User: What chemical problem does this site pose for a nanobody? The target is the peptidase C-terminal archaeal/bacterial domain-containing protein from Oscillatoria sp. FACHB-1407.

Target: MTAEVKAQSSSEILLQETGVLETGDASLSSSGILYDEYTFEGSAGIPIRINWSSEEFPANLILLDSGYSILAIIAANGELIQEAGDSAIQNLETRPTATGASAGFSLSQPGMYRVIIAAPDAASDGQYSLSVVTETAP

Starting nanobody: QVQLQESGGGLVQPGGSLRLSCAASGDDLDFLLMGWYRQSPGKQRELVATIFESGRTDHVYSVKGRFTISRENAKNAWYLQMNSLKPEDTGVYYCHAVTWSLRRSWGQGTQVTVSS

Predicted complex (target, then binder):
Amino acid sequence: MTAEVKAQSSSEILLQETGVLETGDASLSSSGILYDEYTFEGSAGIPIRINWSSEEFPANLILLDSGYSILAIIAANGELIQEAGDSAIQNLETRPTATGASAGFSLSQPGMYRVIIAAPDAASDGQYSLSVVTETAP
Amino acid sequence: QVQLQESGGGLVQPGGSLRLSCAASGDDLDFLLMGWYRQSPGKQRELVATIFESGRTDHVYSVKGRFTISRENAKNAWYLQMNSLKPEDTGVYYCHAVTWSLRRSWGQGTQVTVSS
């Protein structure tokens, strides 16, 4: 019933993708590193969880605002490489999972945000999954 | 390994200008982003400006309209033009880069002092 669901926690899917990094007209760095870019709409103060994984390559994640300012860079093993120092995101925590990583945080501002899934080198390609979910009060 | 070297810091009066330069050398110069941070006395190091591989730039609010980041790919260099300097801009400025392999590099820092 609606009361039990909304009283515990509710998640909304902002982004759910099963993607493939492959050679073609995909985004490509000058050294041949493949990457895909996605966008989602964020809300201020709402907890967000990003999960990404691949059994085929170590997938790195870069979180950006709409102007391509880096908000966080997180390696495939869950290591936090960089977090923005201007309080654009809050309560960032990261951790490894079986085949990828997970990051939780809140955004300071509403708006469009970007997620890049990137290969770690030019020799890496393959399938990955990505989800961005929120926790919202009913 | 990436090595970064800043230059162009110094003492300047309020309202003055400085241009900081960062030169990158070493292996793996395929940058995802290049940028400038600063550390004021008694504060943590903070982002000032970023330029992304695509050429897009971003500047924090406190420096918008006064500072401009730019790059020169042929020289593996990027710059921070700092105009209308204020005493609160005083600090050590560090260039910063992240490669597509997620390696981070920092320069040693260059002092900028804005004082009468």
């Amino acid at each position: 019933m609606t009361a039990e669901v909304k009283a515990q926690s509710s998640s909304e899917i902002l982004l759910q993708e099963t993607g493939v990094l492959e050679t073609g007209d995909a985004s490509l760095s000058s050294s041949g590193i493949l990457y895909d870019e996605y966008t989602f709409e964020g809300s201020a103060g709402i907890p967000i969880r990003i999960n990404w994984s691949s059994e085929e390559f170590p997938a790195n994640l870069i979180l950006l605002d709409s102007g391509y300012s880096i908000l966080a860079i997180i390696a495939a093993n869950g290591e936090l490489i960089q977090e923005a120092g201007d309080s654009a995101i809050q309560n960032l925590e990261t951790r490894p999972t079986a085949t990828g990583a997970s990051a939780g945080f809140s955004l300071s501002q509403p708006g469009m945000y970007r997620v890049i899934i990137a290969a770690p080198d030019a020799a890496s390609d393959g399938q990955y999954s990505l989800s961005v979910v929120t926790e919202t009060a009913p | 390994q990436v090595q970064l070297q800043e230059s162009g810091g110094g003492l300047v009066q309020p309202g003055g200008s400085l241009r900081l330069s960062c030169a990158a050398s070493g292996d793996d110069l395929d940058f995802l982003l290049m940028g400038w941070y600063r550390q004021s006395p008694g504060k943590q190091r903070e982002l000032v400006a970023t330029i992304f591989e695509s050429g897009r730039t971003d500047h924090v609010y406190s420096v918008k309209g006064r500072f401009t980041i730019s790059r020169e790919n042929a020289k593996n260099a990027w710059y921070l033009q700092m105009n209308s300097l204020k005493p609160e801009d005083t600090g050590v400025y560090y260039c910063h880069a992240v490669t597509w392999s997620l390696r981070r590099s920092w320069g040693q820092g260059t002092q900028v002092t804005v004082s009468s």

Reply: Its strands and loops mix hydrophobic side chains with polar and acidic ones, so a binder has to cover the former while accommodating the latter. All structures and binding outcomes here are computed, not measured. Numbering runs sequentially along each chain, without an antibody scheme.

User: The binder's L33, in CDR1, rests on target I70. Is L33D tolerated without loss of affinity?

Reply: No, predicted affinity falls, and the mutant has no reliable pose. A carboxylate probably pays to shed water beside isoleucine and gains little in return.

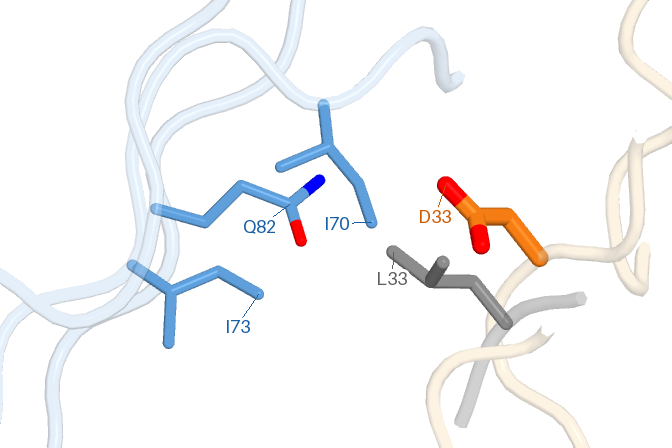
L33D near target I70, I73 and Q82, with the old side chain gray, the new one orange and target residues blue. Throughout, dashed lines are the polar contacts of just the one model drawn; some don't hold up in repeat predictions, and the text doesn't count them.

User: Next door, L32 touches target I62. Does L32S make the nanobody bind better?

Reply: No, predicted binding stays about the same. Serine makes no lasting contact, and the binder's R104 stops packing against target Q82. This leucine seems to contribute little in the starting pose, and the working design is unchanged.

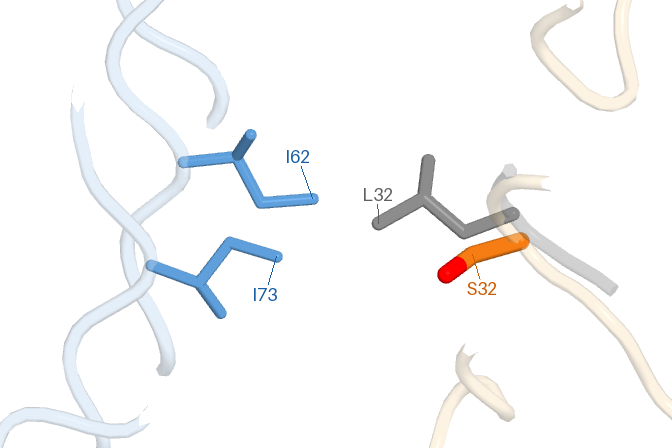
L32S with target I62 and I73.

User: R56, in CDR2, lies against target Y68, near the like-charged target R114. Should R56L be considered a downgrade?

Reply: No, it is predicted to be a lateral move and is not kept. The pose shifts and leucine meets target S69. Binder L32 and W100 gain hydrophobic contacts, but binder E53 loses its hydrogen bond to the target's S30 backbone, so gains and losses may cancel.

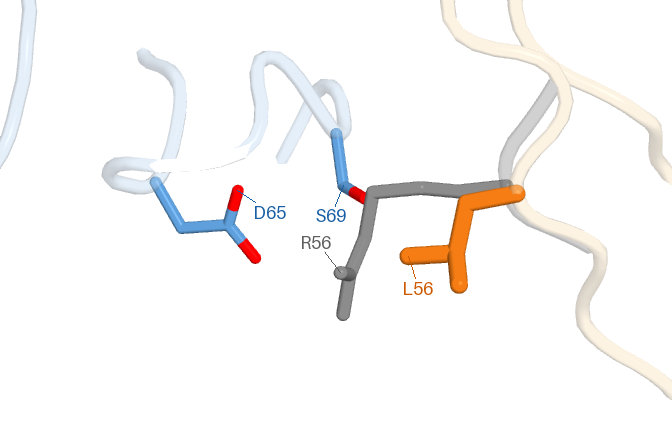
R56L with target D65 and S69, the old binder overlaid on the new pose.

User: L102, in CDR3, sits among target N60, I73, A75 and I81. Would L102F bind more weakly or more strongly?

Reply: More weakly, the model suggests, and no convincing pose emerges. Phenylalanine is still hydrophobic, but its broad, rigid ring may not fit where leucine does.

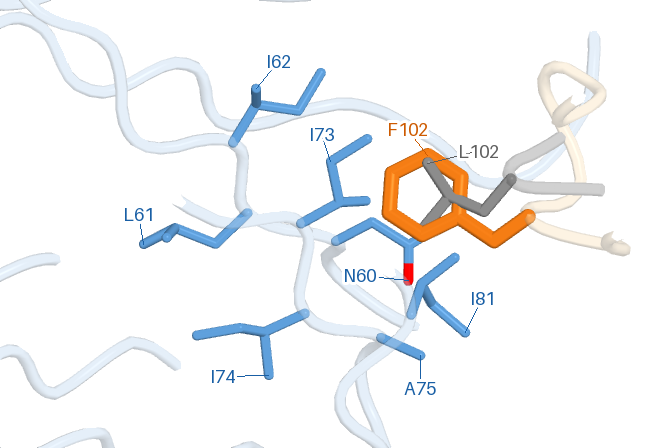
L102F amid target N60, I62, I73, A75 and I81.

User: Could L102E, replacing that same leucine, cost the binder some grip?

Reply: Yes, the predicted grip loosens, again without a dependable pose. Glutamate would bring charge into a largely nonpolar spot. Together, the two mutants suggest that both shape and hydrophobicity matter here.

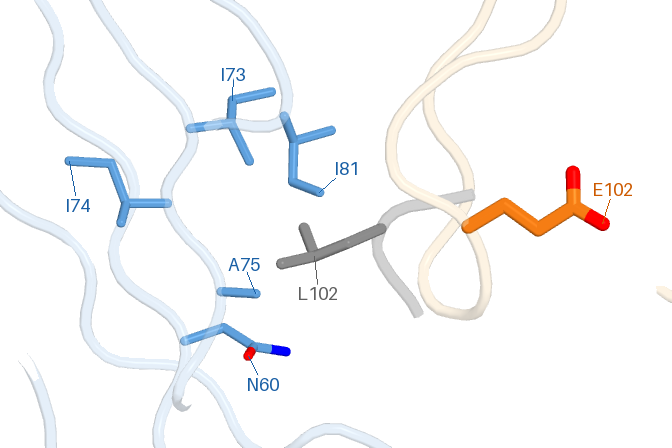
L102E overlaid on the earlier design's pose, with target N60, I73, A75 and I81.

User: V98, also in CDR3, contacts target I73. Is V98I an upgrade?

Reply: Yes, a large predicted upgrade, and it becomes the working design. Isoleucine keeps target I73 and also reaches I81 and Q82. The pose shifts, bringing binder L32 onto target I70 and taking binder R56 away from target R114, although binder E53 loses its hydrogen bond. The extra carbon probably fills space that valine leaves open, and the repositioning may help too.

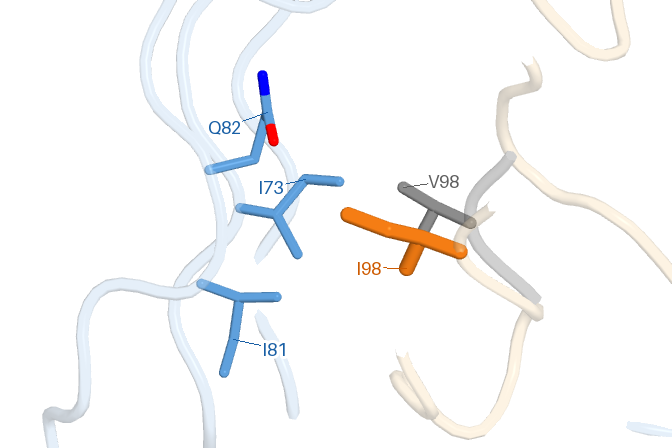
V98I with target I73, I81 and Q82.

User: D58, in CDR2, starts out hydrogen-bonded to target S69 but now has no stable partner. Is D58N tolerated?

Reply: Yes, with predicted affinity essentially unchanged, so aspartate stays. Asparagine rests against target S69, while binder F52 trades that residue for target L64 and Y68. The charge at 58 appears to matter little in this pose.

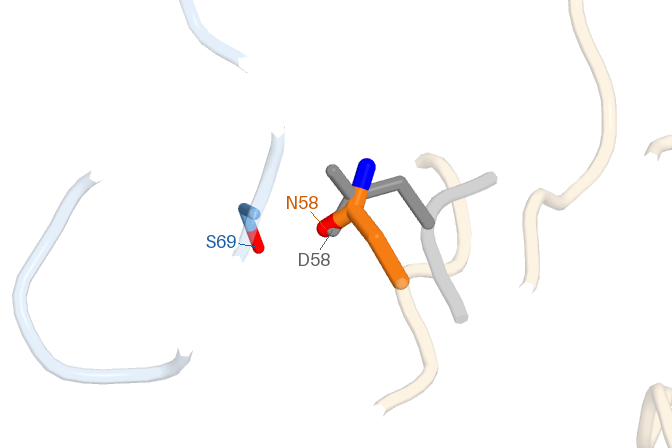
D58N beside target S69.

User: Binder L32 now touches target I62, I70 and I73. Does L32N improve binding?

Reply: No, predicted binding is far worse, with no well-defined pose. A polar amide is a poor partner for three isoleucines. Serine is tolerated in the starting design, so the leucine may matter more since V98I shifted the pose, though the different replacements leave that uncertain.

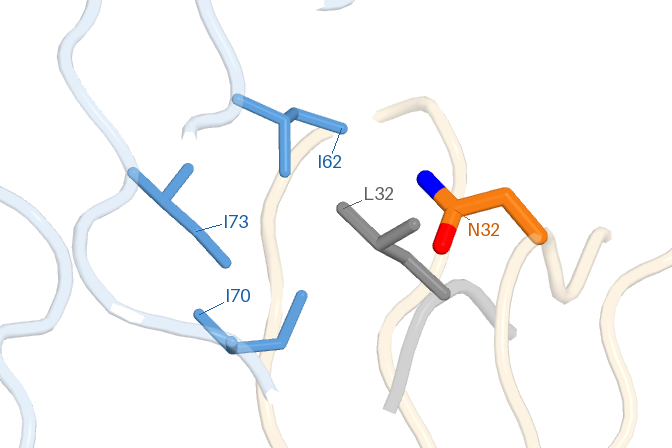
L32N with target I62, I70 and I73.

User: S54, in CDR2, leans on target Y68. Should S54K count as a downgrade from the working design?

Reply: No, it is a large predicted upgrade and joins V98I in the working design. Lysine lies against target Y35 and forms a salt bridge with E37, while binder F52 gains target L64 and Y68. Lysine's long hydrocarbon stem and positive tip plausibly suit an aromatic ring beside an acid.

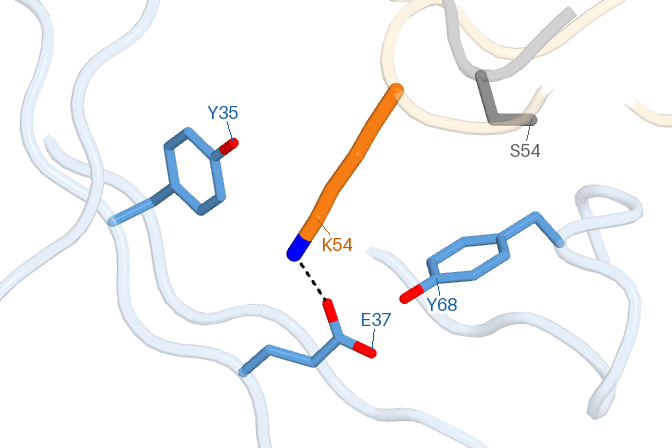
S54K with target Y35, E37 and Y68.

User: That leaves F52, in CDR2, against target L64, Y68, I70 and I116. Would F52L bind more weakly or more strongly?

Reply: More weakly, by the prediction. Leucine keeps the first three but misses I116, and binder L32 loses target I73. The smaller side chain probably covers this hydrophobic patch less fully.

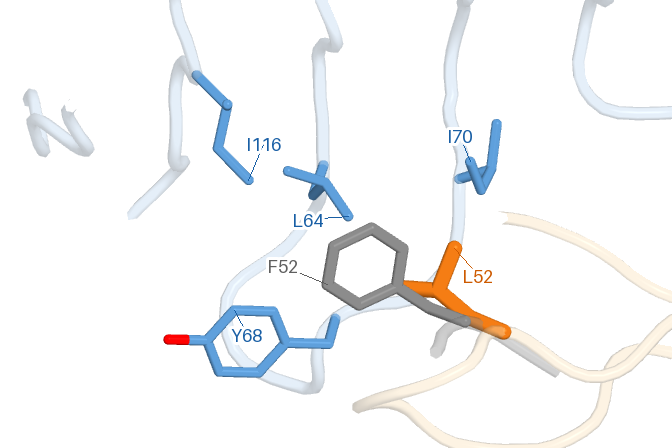
F52L with target L64, Y68, I70 and I116.

User: R104, in CDR3, hydrogen-bonds to target Q82 and the backbone of I81. Could R104Y cost some grip?

Reply: Yes, the modelled grip loosens greatly. Tyrosine only grazes target I81 and makes neither bond. Its stiff ring and single hydroxyl apparently cannot replace arginine's flexible reach and multiple donors.

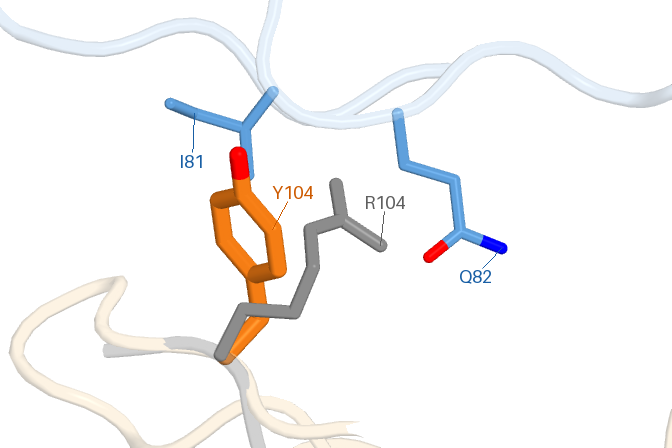
R104Y with target I81 and Q82.

User: G55, in CDR2, has no consistent target contact. Is G55F an upgrade?

Reply: No, it is a large predicted downgrade. The new ring does lie against target Y68, so the contacts don't explain the loss. Glycine may allow a backbone turn that phenylalanine strains.

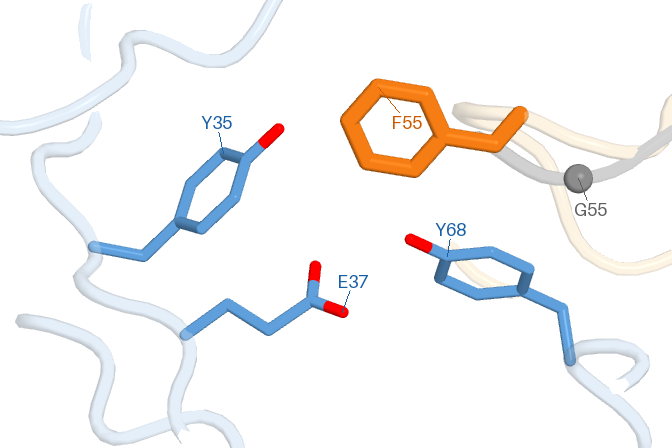
G55F near target Y35, E37 and Y68.

User: Its neighbor R56 no longer has a persistent target contact. Is R56G tolerated without loss of affinity?

Reply: Yes, and predicted affinity even improves, so the working design becomes S54K/R56G/V98I. Glycine just brushes target G67, Y68 and S69. Binder D58 now meets target A84 and hydrogen-bonds to the G85 backbone, and framework V60 reaches G85 too. Some CDR3 contacts go, including R104's bond to target Q82. Since leucine brought no gain earlier, glycine's small size or flexibility may be what lets this edge settle closer.

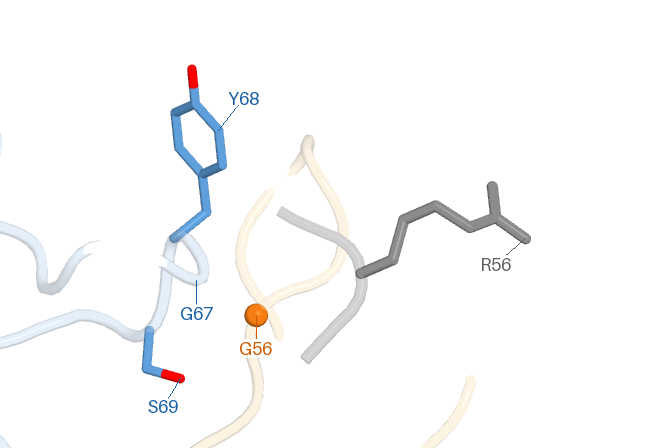
R56G with target G67, Y68 and S69, the old binder overlaid on the new pose.

User: Binder I98 now only lightly touches target I73, I81 and Q82. Does I98E make binding better?

Reply: No, it is predicted to bind far worse. Glutamate contacts target I81, but binder L33 loses target I73 and binder R104 stops packing against I81. Even a loosely packed position can be a bad place for charge, probably because its surroundings are nonpolar.

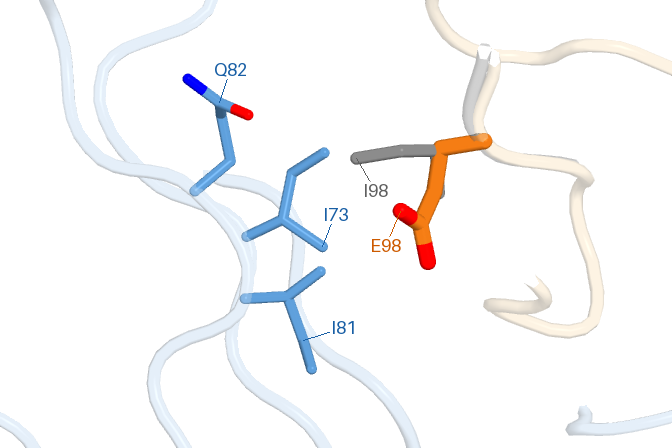
I98E with target I73, I81 and Q82.

User: With R56G in place, binder F52 touches target L64, Y68 and I70. Is F52L a downgrade in this setting?

Reply: Yes, a predicted downgrade here as well. Leucine holds target L64 and Y68 but loses I70. Binder K54 gains packing and a hydrogen bond with target Y35, and binder I98 packs against target I81, evidently without compensating. In both settings leucine drops an isoleucine contact, which suggests that the ring's breadth matters.

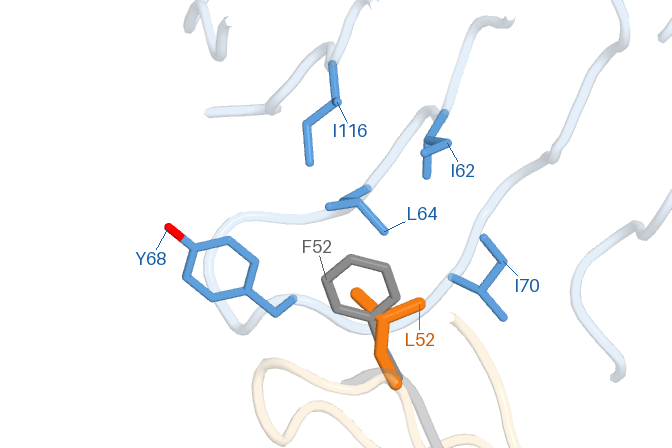
F52L with target I62, L64, Y68, I70 and I116.

User: Which design comes out best overall?

Reply: S54K/R56G/V98I, which is predicted to bind far better than the starting nanobody and has a confidently modelled interface.

Final nanobody: QVQLQESGGGLVQPGGSLRLSCAASGDDLDFLLMGWYRQSPGKQRELVATIFEKGGTDHVYSVKGRFTISRENAKNAWYLQMNSLKPEDTGVYYCHAITWSLRRSWGQGTQVTVSS

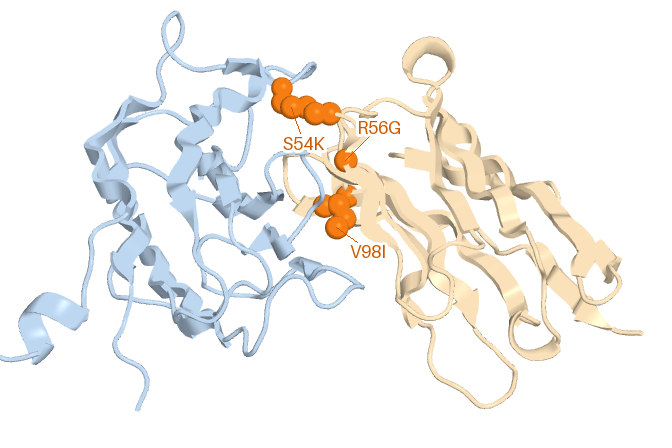
The whole final complex, with the target pale blue, the binder pale orange and side chains that differ from the start as orange spheres.

User: What does this target want from a binder?

Reply: The predictions favor close hydrophobic coverage of the target's I62, L64, Y68, I70, I73 and A75. On the binder, that means leucine at 32, 33 and 102, phenylalanine at 52 and isoleucine at 98. Binder W100 also spans target Y35, I62 and I116, though no mutant tests it.

Around that core, they favor arginine at binder position 104 to bond to the target's I81 backbone, and glycine at 55 and 56. Lysine is favored at 54, although in the final model it rests on target Y68 and the E37 salt bridge is absent. Polar contacts complete the rim: binder D30 with target S29 to S31, binder Y37 with target Q82, and binder D58 and K64 with the target loop around D86.

The predictions argue against acids at binder positions 33, 98 and 102, asparagine at 32, a smaller side chain at 52, and aromatic rings at 55, 102 or 104.